A single glutamine stands out on the surface this binder was modelled against. It opens one of the target's helices, and in the starting design three residues near the binder's first end, a glycine, a leucine and a threonine, all bonded to it. The target is a NUDIX hydrolase from Halosimplex, shown here as a sequence that may be only one domain of the protein. The binder is a minibinder of 64 residues. Every structure and every outcome described below is a prediction model's view of the interface, and none was measured in a laboratory.

Target sequence: MTDEETRADRKERYHRVLRTVALNTGGAQHPGCRPYQIRLILCAHANLPVDGVERSVRAAVENDDLYRWTDGEGRERLTLATKPDLRGVAVYWAERGDQQRLESANRAIREVREDTGLPGKR

Starting binder sequence: GELTVDPKNFKEKVEFIKEMRKLAKELGDEIVFSMKDENGDREVYIADKNGEFIDEDGKLKTIN

Co-folded model of the target and the binder:
Amino acid sequence: MTDEETRADRKERYHRVLRTVALNTGGAQHPGCRPYQIRLILCAHANLPVDGVERSVRAAVENDDLYRWTDGEGRERLTLATKPDLRGVAVYWAERGDQQRLESANRAIREVREDTGLPGKR
Amino acid sequence: GELTVDPKNFKEKVEFIKEMRKLAKELGDEIVFSMKDENGDREVYIADKNGEFIDEDGKLKTIN
């Protein structure tokens, strides 16, 4: 059973990716989602195709709707590109005294697009 | 400009805070920064676009 993916299906999957990241981010203690967590939630629990989820994640990073970064333990993280969520990333690096990564996070905050319609957690 | 510093005394701490508050106002956006205290613990601050301190949730901090 293979159906051709519609534009509406792609749009819905894209929004579900963004919402999943937003709902699973909790400030500096949990400043972003692991890509594995996104796949687990959407593929194993919501039954979406893995390739599609991965395409939507890549597209979201390319569109600056998700901020991709590497945490202090060397693990990849994704954070919704909104000021509240990116503030958590900046606090994470400020706590660690990492000048370069803190500067990058502050810049990402300034570059947030207004009226994007991105889901906010709070 | 530096966003993480290790001030040697209270005067340097005050001057850095004033600098960061000014920077946030000049940029028209919040700035997250930190300073190491005398015990080696890192203190994190967030100045909003008006130079006022806010917490992680974006709420103005109570003064004193």
């Amino acid at each position: 059973m293979t159906d051709e993916e519609t534009r509406a299906d792609r749009k819905e999957r894209y929004h579900r990716v963004l919402r999943t990241v937003a709902l699973n981010t909790g400030g500096a203690q949990h400043p972003g989602c692991r890509p594995y967590q996104i796949r687990l939630i959407l593929c194993a629990h919501a039954n979406l195709p893995v390739d599609g989820v991965e395409r939507s994640v890549r597209a979201a990073v390319e569109n600056d709707d998700l901020y991709r970064w590497t945490d202090g333990e060397g693990r990849e993280r994704l954070t919704l590109a909104t000021k509240p969520d990116l503030r958590g990333v900046a606090v994470y690096w400020a706590e660690r005294g990492d000048q370069q990564r803190l500067e990058s996070a502050n810049r990402a905050i300034r570059e947030v697009r207004e009226d994007t319609g991105l889901p906010g957690k709070r | 400009g530096e966003l993480t510093v290790d001030p040697k005394n209270f005067k340097e701490k005050v001057e850095f805070i004033k600098e960061m508050r000014k920077l946030a106002k000049e940029l028209g956006d919040e700035i997250v920064f930190s300073m190491k205290d005398e015990n080696g613990d890192r203190e994190v601050y967030i100045a909003d676009k008006n130079g006022e301190f806010i917490d992680e949730d974006g709420k103005l901090k109570t003064i004193n």

That glutamine is the target's Gln99. The binder's Gly1, Leu3 and Thr4 reached it through backbone hydrogen bonds, and Thr4 added one from its side chain. The rest of the site lay on two target helices and the short loop between them. Along the first helix, Arg87, Ala90, Val91, Ala94 and Glu95 met the binder's strand residues Val32, Ser34, Arg42, Val44 and Ile46. Charged pairs bordered this patch: the binder's Asp29 with the target's Lys83, and the binder's Glu30 with the target's Arg87. The binder's Glu56 used its side chain to hydrogen-bond the backbone of the target's Ala28. Each trial below changed one or two binder residues and was compared with the best design so far.

Trial 1 carried the edit p.Thr4Glu, in the loop near the binder's start. Predicted binding was weaker, so the starting design remained the best design so far. Thr4 had rested against the target's Gly97 and bonded to Gln99 through both backbone and side chain; Glu4 kept only the backbone bond. Elsewhere, Gly1 lost its bond to Gln99 and Ser34 lost its contacts with Ala94, while Arg42 gained one with Arg96. A likely reason is that a negative charge was poorly placed so near the target's acidic Asp98.

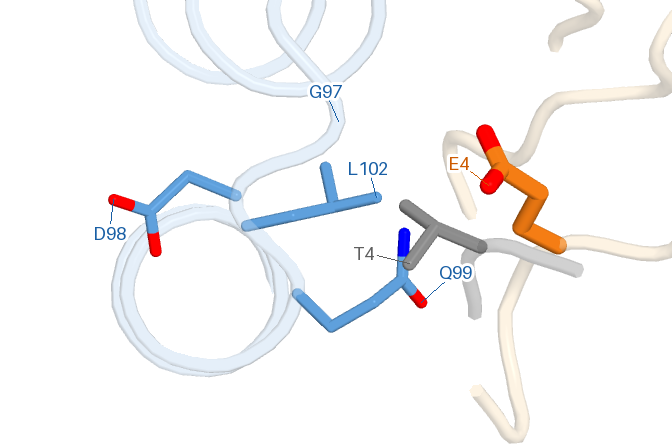
The edit p.Thr4Glu in close-up, with the old side chain in gray, the new one in orange and the target's Gly97, Asp98, Gln99 and Leu102 in blue. These views use one predicted model apiece and draw its polar contacts as dashes; some don't hold up in repeat predictions, and the text doesn't count them.

Trial 2 carried p.Asp55Asn, in the loop that follows the binder's strands. The modelled interface deteriorated badly, and the edit was dropped. Asp55 had only brushed the target's Arg87, yet with Asn55 the model could no longer place the binder with confidence. The two side chains are nearly the same size, so the loss of a negative charge near the positive Arg87 may have mattered, though so light a contact hardly accounts for so large a drop.

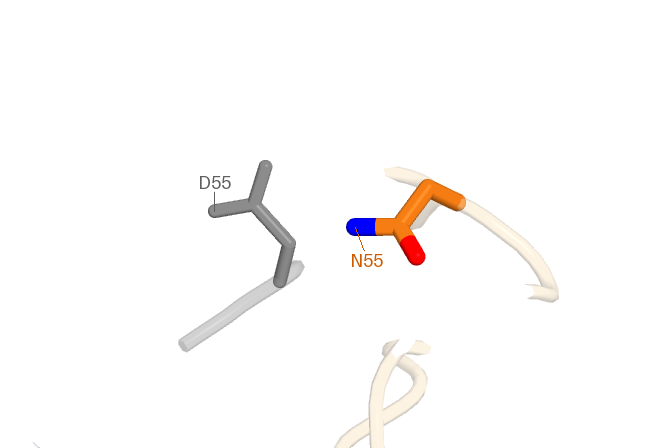
The edit p.Asp55Asn, laid onto the earlier design's pose; no target residue is close enough to be drawn.

Trial 3 joined two loop edits, p.Asp29Thr/p.Glu56Trp. The result was a far poorer predicted binder, and neither edit was kept. Before the change, Asp29 formed a salt bridge with the target's Lys83 and lay against Arg110, while Glu56 bonded to the backbone of Ala28, touched Val91 and, through its own backbone, bonded to Arg87. Afterwards no trustworthy placement remained. Both edits removed a negative charge from a site rich in lysine and arginine, which may be why, but the trial can't divide the blame between them.

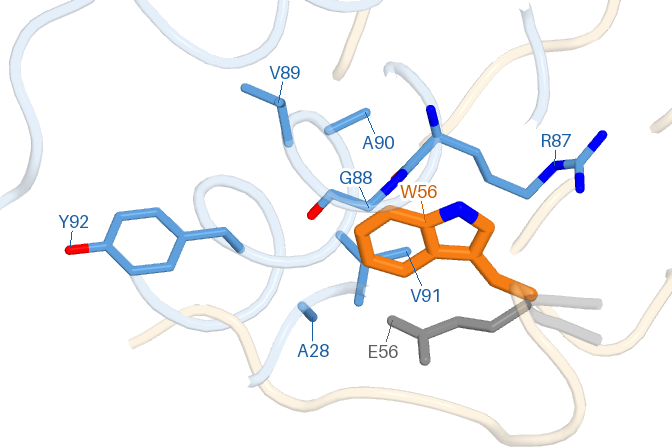
The edit p.Glu56Trp, laid onto the earlier design's pose, with the target's Ala28, Arg87, Gly88, Val89, Ala90, Val91 and Tyr92.

Trial 4 returned to the fourth position with p.Thr4Ile. Predicted binding was stronger, and the design with Ile4 became the best design so far. The side-chain hydrogen bond to Gln99 was gone, but the backbone bond stayed, and Ile4 now lay against the target's Gly97, Asp98, Gln99 and Leu102, where Thr4 had rested on Gly97 alone. The binder's Ile46 also picked up a contact with Val91. The gain probably came from a greasy side chain covering more of this surface, Leu102 included.

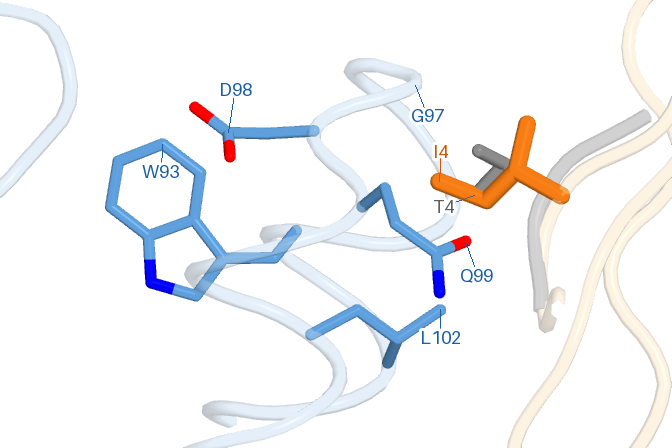
The edit p.Thr4Ile, with the target's Trp93, Gly97, Asp98, Gln99 and Leu102.

Trial 5 carried p.Ile31Val, on the binder's first strand. The predicted effect was neutral, and the design with Ile4 stayed in place. Ile31 had only grazed the target's Asn106, and Val31 did the same. Valine is one carbon shorter than isoleucine and just as greasy, so a small effect is unsurprising.

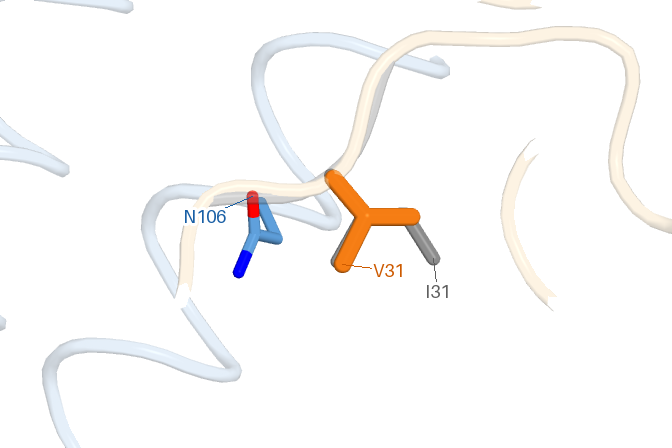
The edit p.Ile31Val, with the target's Asn106.

Trial 6 carried p.Glu38Lys, in the loop between the binder's first two strands. The modelled interface improved, and Lys38 joined Ile4 in the best design so far. Neither the old glutamate nor the new lysine held a lasting contact with the target. The edit reversed a charge, but the contacts don't show why that helped.

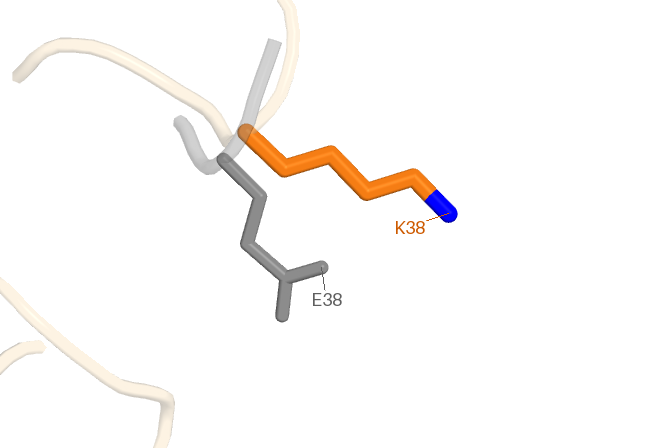
The edit p.Glu38Lys; no target residue is close enough to be drawn.

Trial 7 paired p.Glu2Asp/p.Leu27Pro, the first in the opening loop and the second in the binder's helix. Predicted binding was much weaker, and the pair was set aside. Position 2 skimmed the target's Gln99 both before and after. Leu27 had lain against Arg110, whereas Pro27 kept no lasting contact, and the whole binder shifted on the target. Proline fits poorly into helices, so it is the likelier culprit, although the two edits were never tried apart.

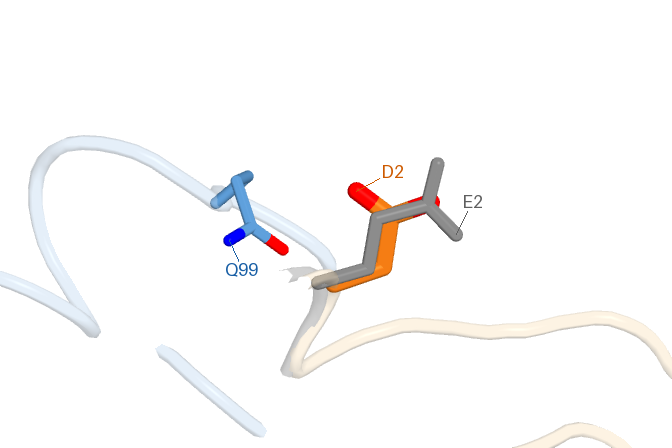
The edit p.Glu2Asp, with the target's Gln99.

Trial 8 carried p.Val44Lys, on the binder's second strand. This was a far poorer predicted binder, and Val44 was retained. The valine had nestled against the target's Val91, Ala94 and Glu95; with Lys44 the model lost any dependable placement. Glu95 might have welcomed a positive charge, but burying one beside Val91 and Ala94 probably cost more.

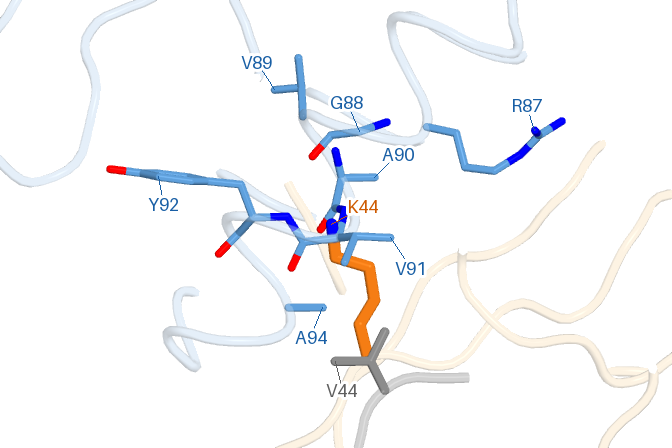
The edit p.Val44Lys, laid onto the earlier design's pose, with the target's Arg87, Gly88, Val89, Ala90, Val91, Tyr92 and Ala94.

Trial 9 carried p.Val32Tyr, on the first strand. The predicted effect was strongly negative, and the best design so far kept Val32. That valine had sat against the target's Ala90, Val91 and Leu102, with its backbone bonded to Asn106. Once Tyr32 replaced it, no reliable pose survived. Tyrosine is much bulkier than valine and carries a polar hydroxyl, so it was probably too large for the space.

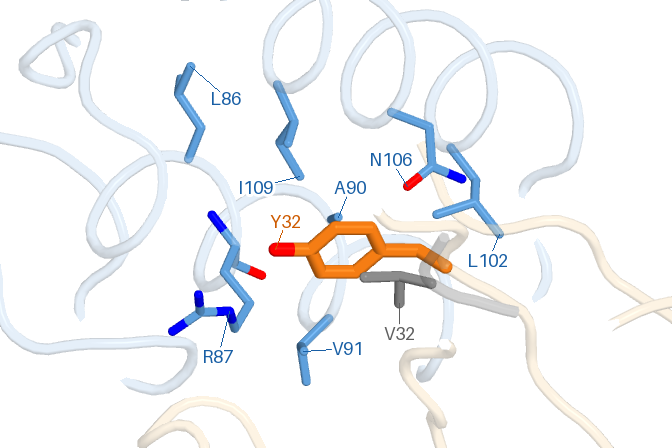
The edit p.Val32Tyr, laid onto the earlier design's pose, with the target's Leu86, Arg87, Ala90, Val91, Leu102, Asn106 and Ile109.

Trial 10 joined p.Ser34Tyr/p.Arg42Val, one edit on each of the two strands. The modelled interface deteriorated sharply, and both original residues stayed. Ser34 had used its side chain to bond to the backbone of the target's Ala94 and had also touched that residue; Arg42 had lain along Glu95 and Gly97. The model found no convincing placement for the double variant. The large tyrosine may have crowded Ala94, but the loss of Arg42 could matter as much, and this trial can't separate them.

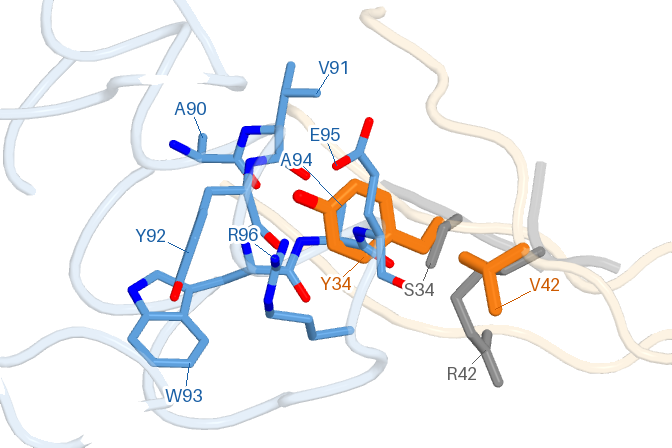
The edits p.Ser34Tyr/p.Arg42Val, laid onto the earlier design's pose, with the target's Ala90, Val91, Tyr92, Trp93, Ala94, Glu95 and Arg96.

Trial 11 joined p.Gly1Gln/p.Asp41Lys, at the binder's first residue and on its second strand. Together they made a better predicted binder, so Gln1 and Lys41 were added to Ile4 and Lys38 in the best design so far. Gln1 kept the backbone bond to the target's Gln99 that Gly1 had made, and position 41 held no lasting contact with either side chain. Ile46 even lost its touch on Val91. The contacts therefore don't explain the gain, nor can it be assigned to one edit.

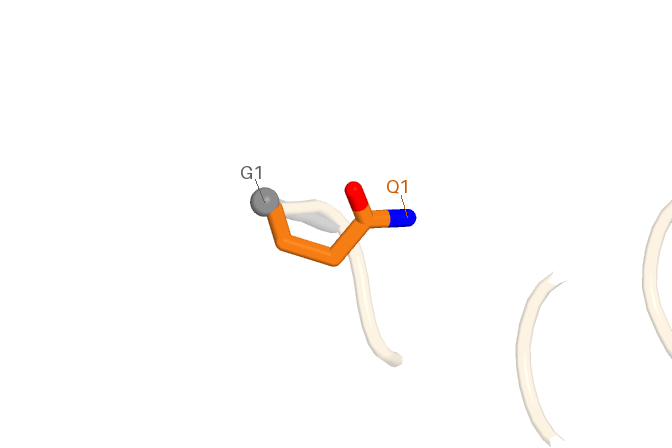
The edit p.Gly1Gln; no target residue is close enough to be drawn.

Trial 12 carried p.Ile46Phe, on the second strand. Predicted binding was much weaker, and Ile46 remained. The isoleucine had rested against the target's Arg87, and with Phe46 the pose was no longer dependable. Phenylalanine is also greasy, so its larger, flat ring, rather than any change in polarity, is the probable problem.

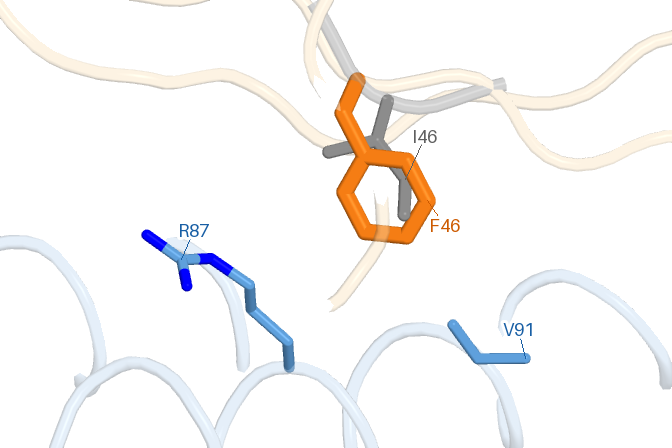
The edit p.Ile46Phe, with the target's Arg87 and Val91.

Trial 13 carried p.Ile31Ala, on the first strand. This proved a far poorer predicted binder, and Ile31 was kept. The isoleucine had made only faint contact with the target's Asn106 and Arg110, yet Ala31 left the model without a firm pose. Alanine is greasy but much smaller, so lost bulk may be the reason, though such slight contacts don't explain the size of the drop.

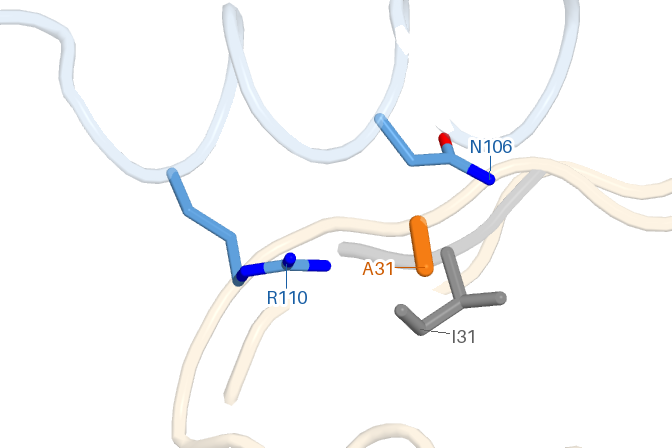
The edit p.Ile31Ala, with the target's Asn106 and Arg110.

Trial 14 carried p.Ser34Asp, again on the first strand. The predicted effect was strongly negative, and Ser34 stayed. Its side-chain bond to the backbone of Ala94, and its contact with that residue, gave way to an unsettled pose. Aspartate is only a little larger than serine but brings a negative charge, probably unwelcome near the target's Glu95.

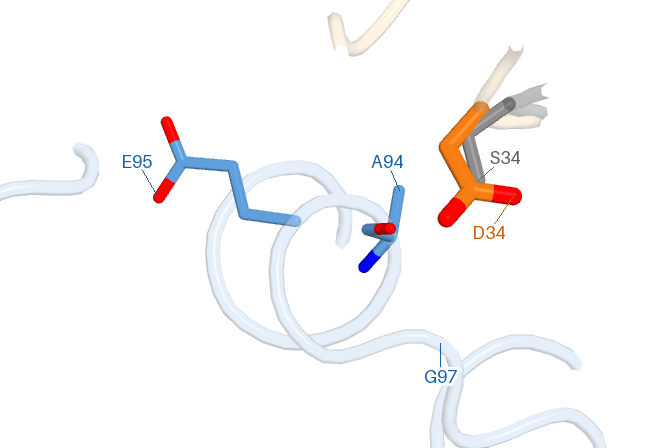
The edit p.Ser34Asp, laid onto the earlier design's pose, with the target's Ala94, Glu95 and Gly97.

Trial 15 put p.Ile31Val into the newer background. Predicted binding was essentially unchanged, and the best design so far stood. Val31 still brushed the target's Asn106 but no longer Arg110. Valine evidently kept enough of isoleucine's greasy bulk for the swap to cost nothing in the prediction.

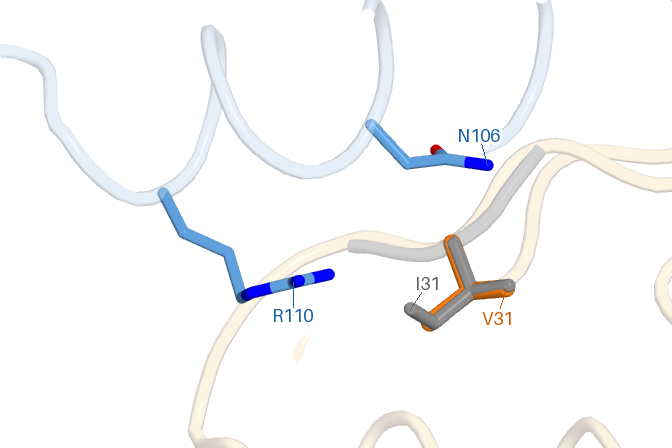
The edit p.Ile31Val in the newer background, with the target's Asn106 and Arg110.

Trial 16 carried p.Arg42Lys, on the second strand. The modelled interface deteriorated greatly, and Arg42 was retained. The arginine had lain against the target's Glu95 and Gly97; with Lys42 no credible placement emerged. Lysine keeps the positive charge but lacks arginine's broad, flat end group, so charge alone was apparently not enough here.

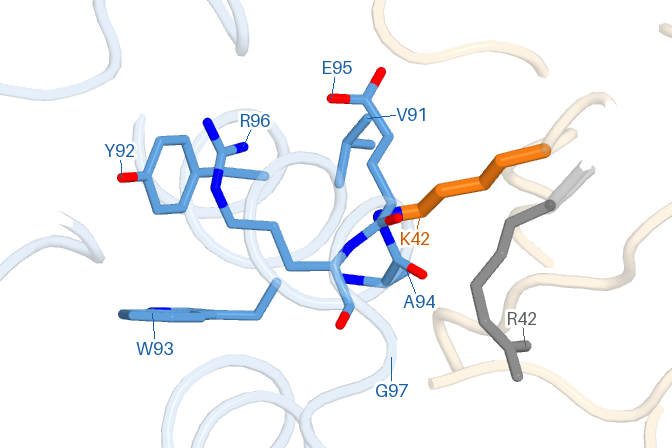
The edit p.Arg42Lys, laid onto the earlier design's pose, with the target's Val91, Tyr92, Trp93, Ala94, Glu95, Arg96 and Gly97.

Trial 17 joined p.Glu56Gln/p.Asp57Ala, in the loop after the strands. The pair gave a poorer predicted binder, and neither edit was adopted. Glu56 had bonded through its side chain to the backbone of the target's Ala28 and touched Ala28 and Val91. Gln56 bonded instead to the backbone of Pro84 and leaned on Arg87 and Gly88, while its own backbone kept the bond to Arg87. Position 57 only brushed the target in either form. Two negative charges were lost close to Arg87, which may explain the drop, but their shares are unknown.

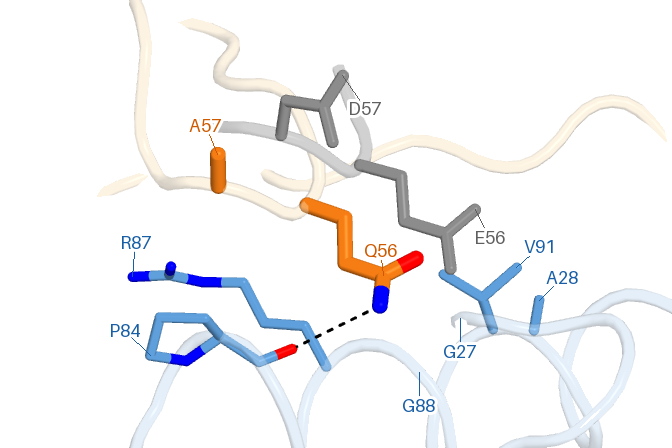
The edits p.Glu56Gln/p.Asp57Ala, with the target's Gly27, Ala28, Pro84, Arg87, Gly88 and Val91.

The overall best was therefore the design from trial 11, which differs from the start by Gln1, Ile4, Lys38 and Lys41. Its predicted binding was far stronger than the starting design's, and the model was confident of its interface.

Final binder sequence: QELIVDPKNFKEKVEFIKEMRKLAKELGDEIVFSMKDKNGKREVYIADKNGEFIDEDGKLKTIN

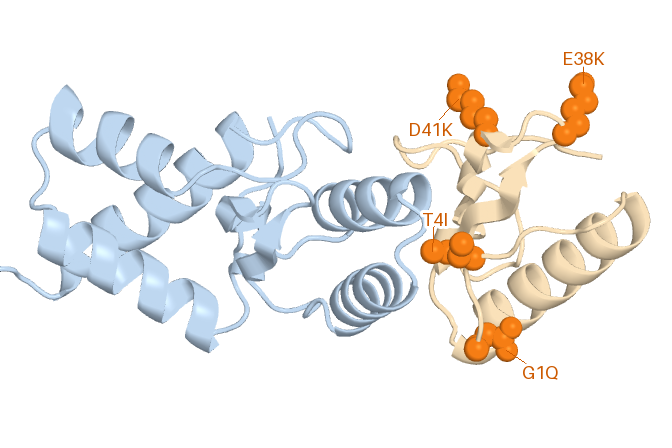
The whole final complex, with the target in pale blue, the binder in pale orange, and the side chains that differ from the start as orange spheres.

Taken together, the predictions favor a binder that meets this target with a compact, greasy center and a charged rim. At the center, positions 32, 44 and 46 face Val91 and its neighbors and seem to need mid-sized greasy side chains: tyrosine at 32, lysine at 44 and phenylalanine at 46 were all predicted to be much worse. Position 31 tolerated valine but not alanine. Position 4, beside Gln99 and Leu102, favored isoleucine over threonine, and threonine over glutamate.

Position 34 calls for a small, uncharged side chain that can bond to the backbone of Ala94. Aspartate failed there in the predictions, and tyrosine did too, though only alongside another edit. Position 42 favors arginine specifically, since even lysine was predicted to be much worse. Around Lys83 and Arg87, acidic residues at 29, 55 and 56 look worth keeping; the evidence is cleanest for 55, because 29 and 56 were changed only in pairs. Proline at 27 is best avoided, with the same caution. Finally, lysine at 38 helped without touching the target, as did the pair of Gln1 and Lys41 without any new contact, a reminder that the contacts don't account for every predicted gain.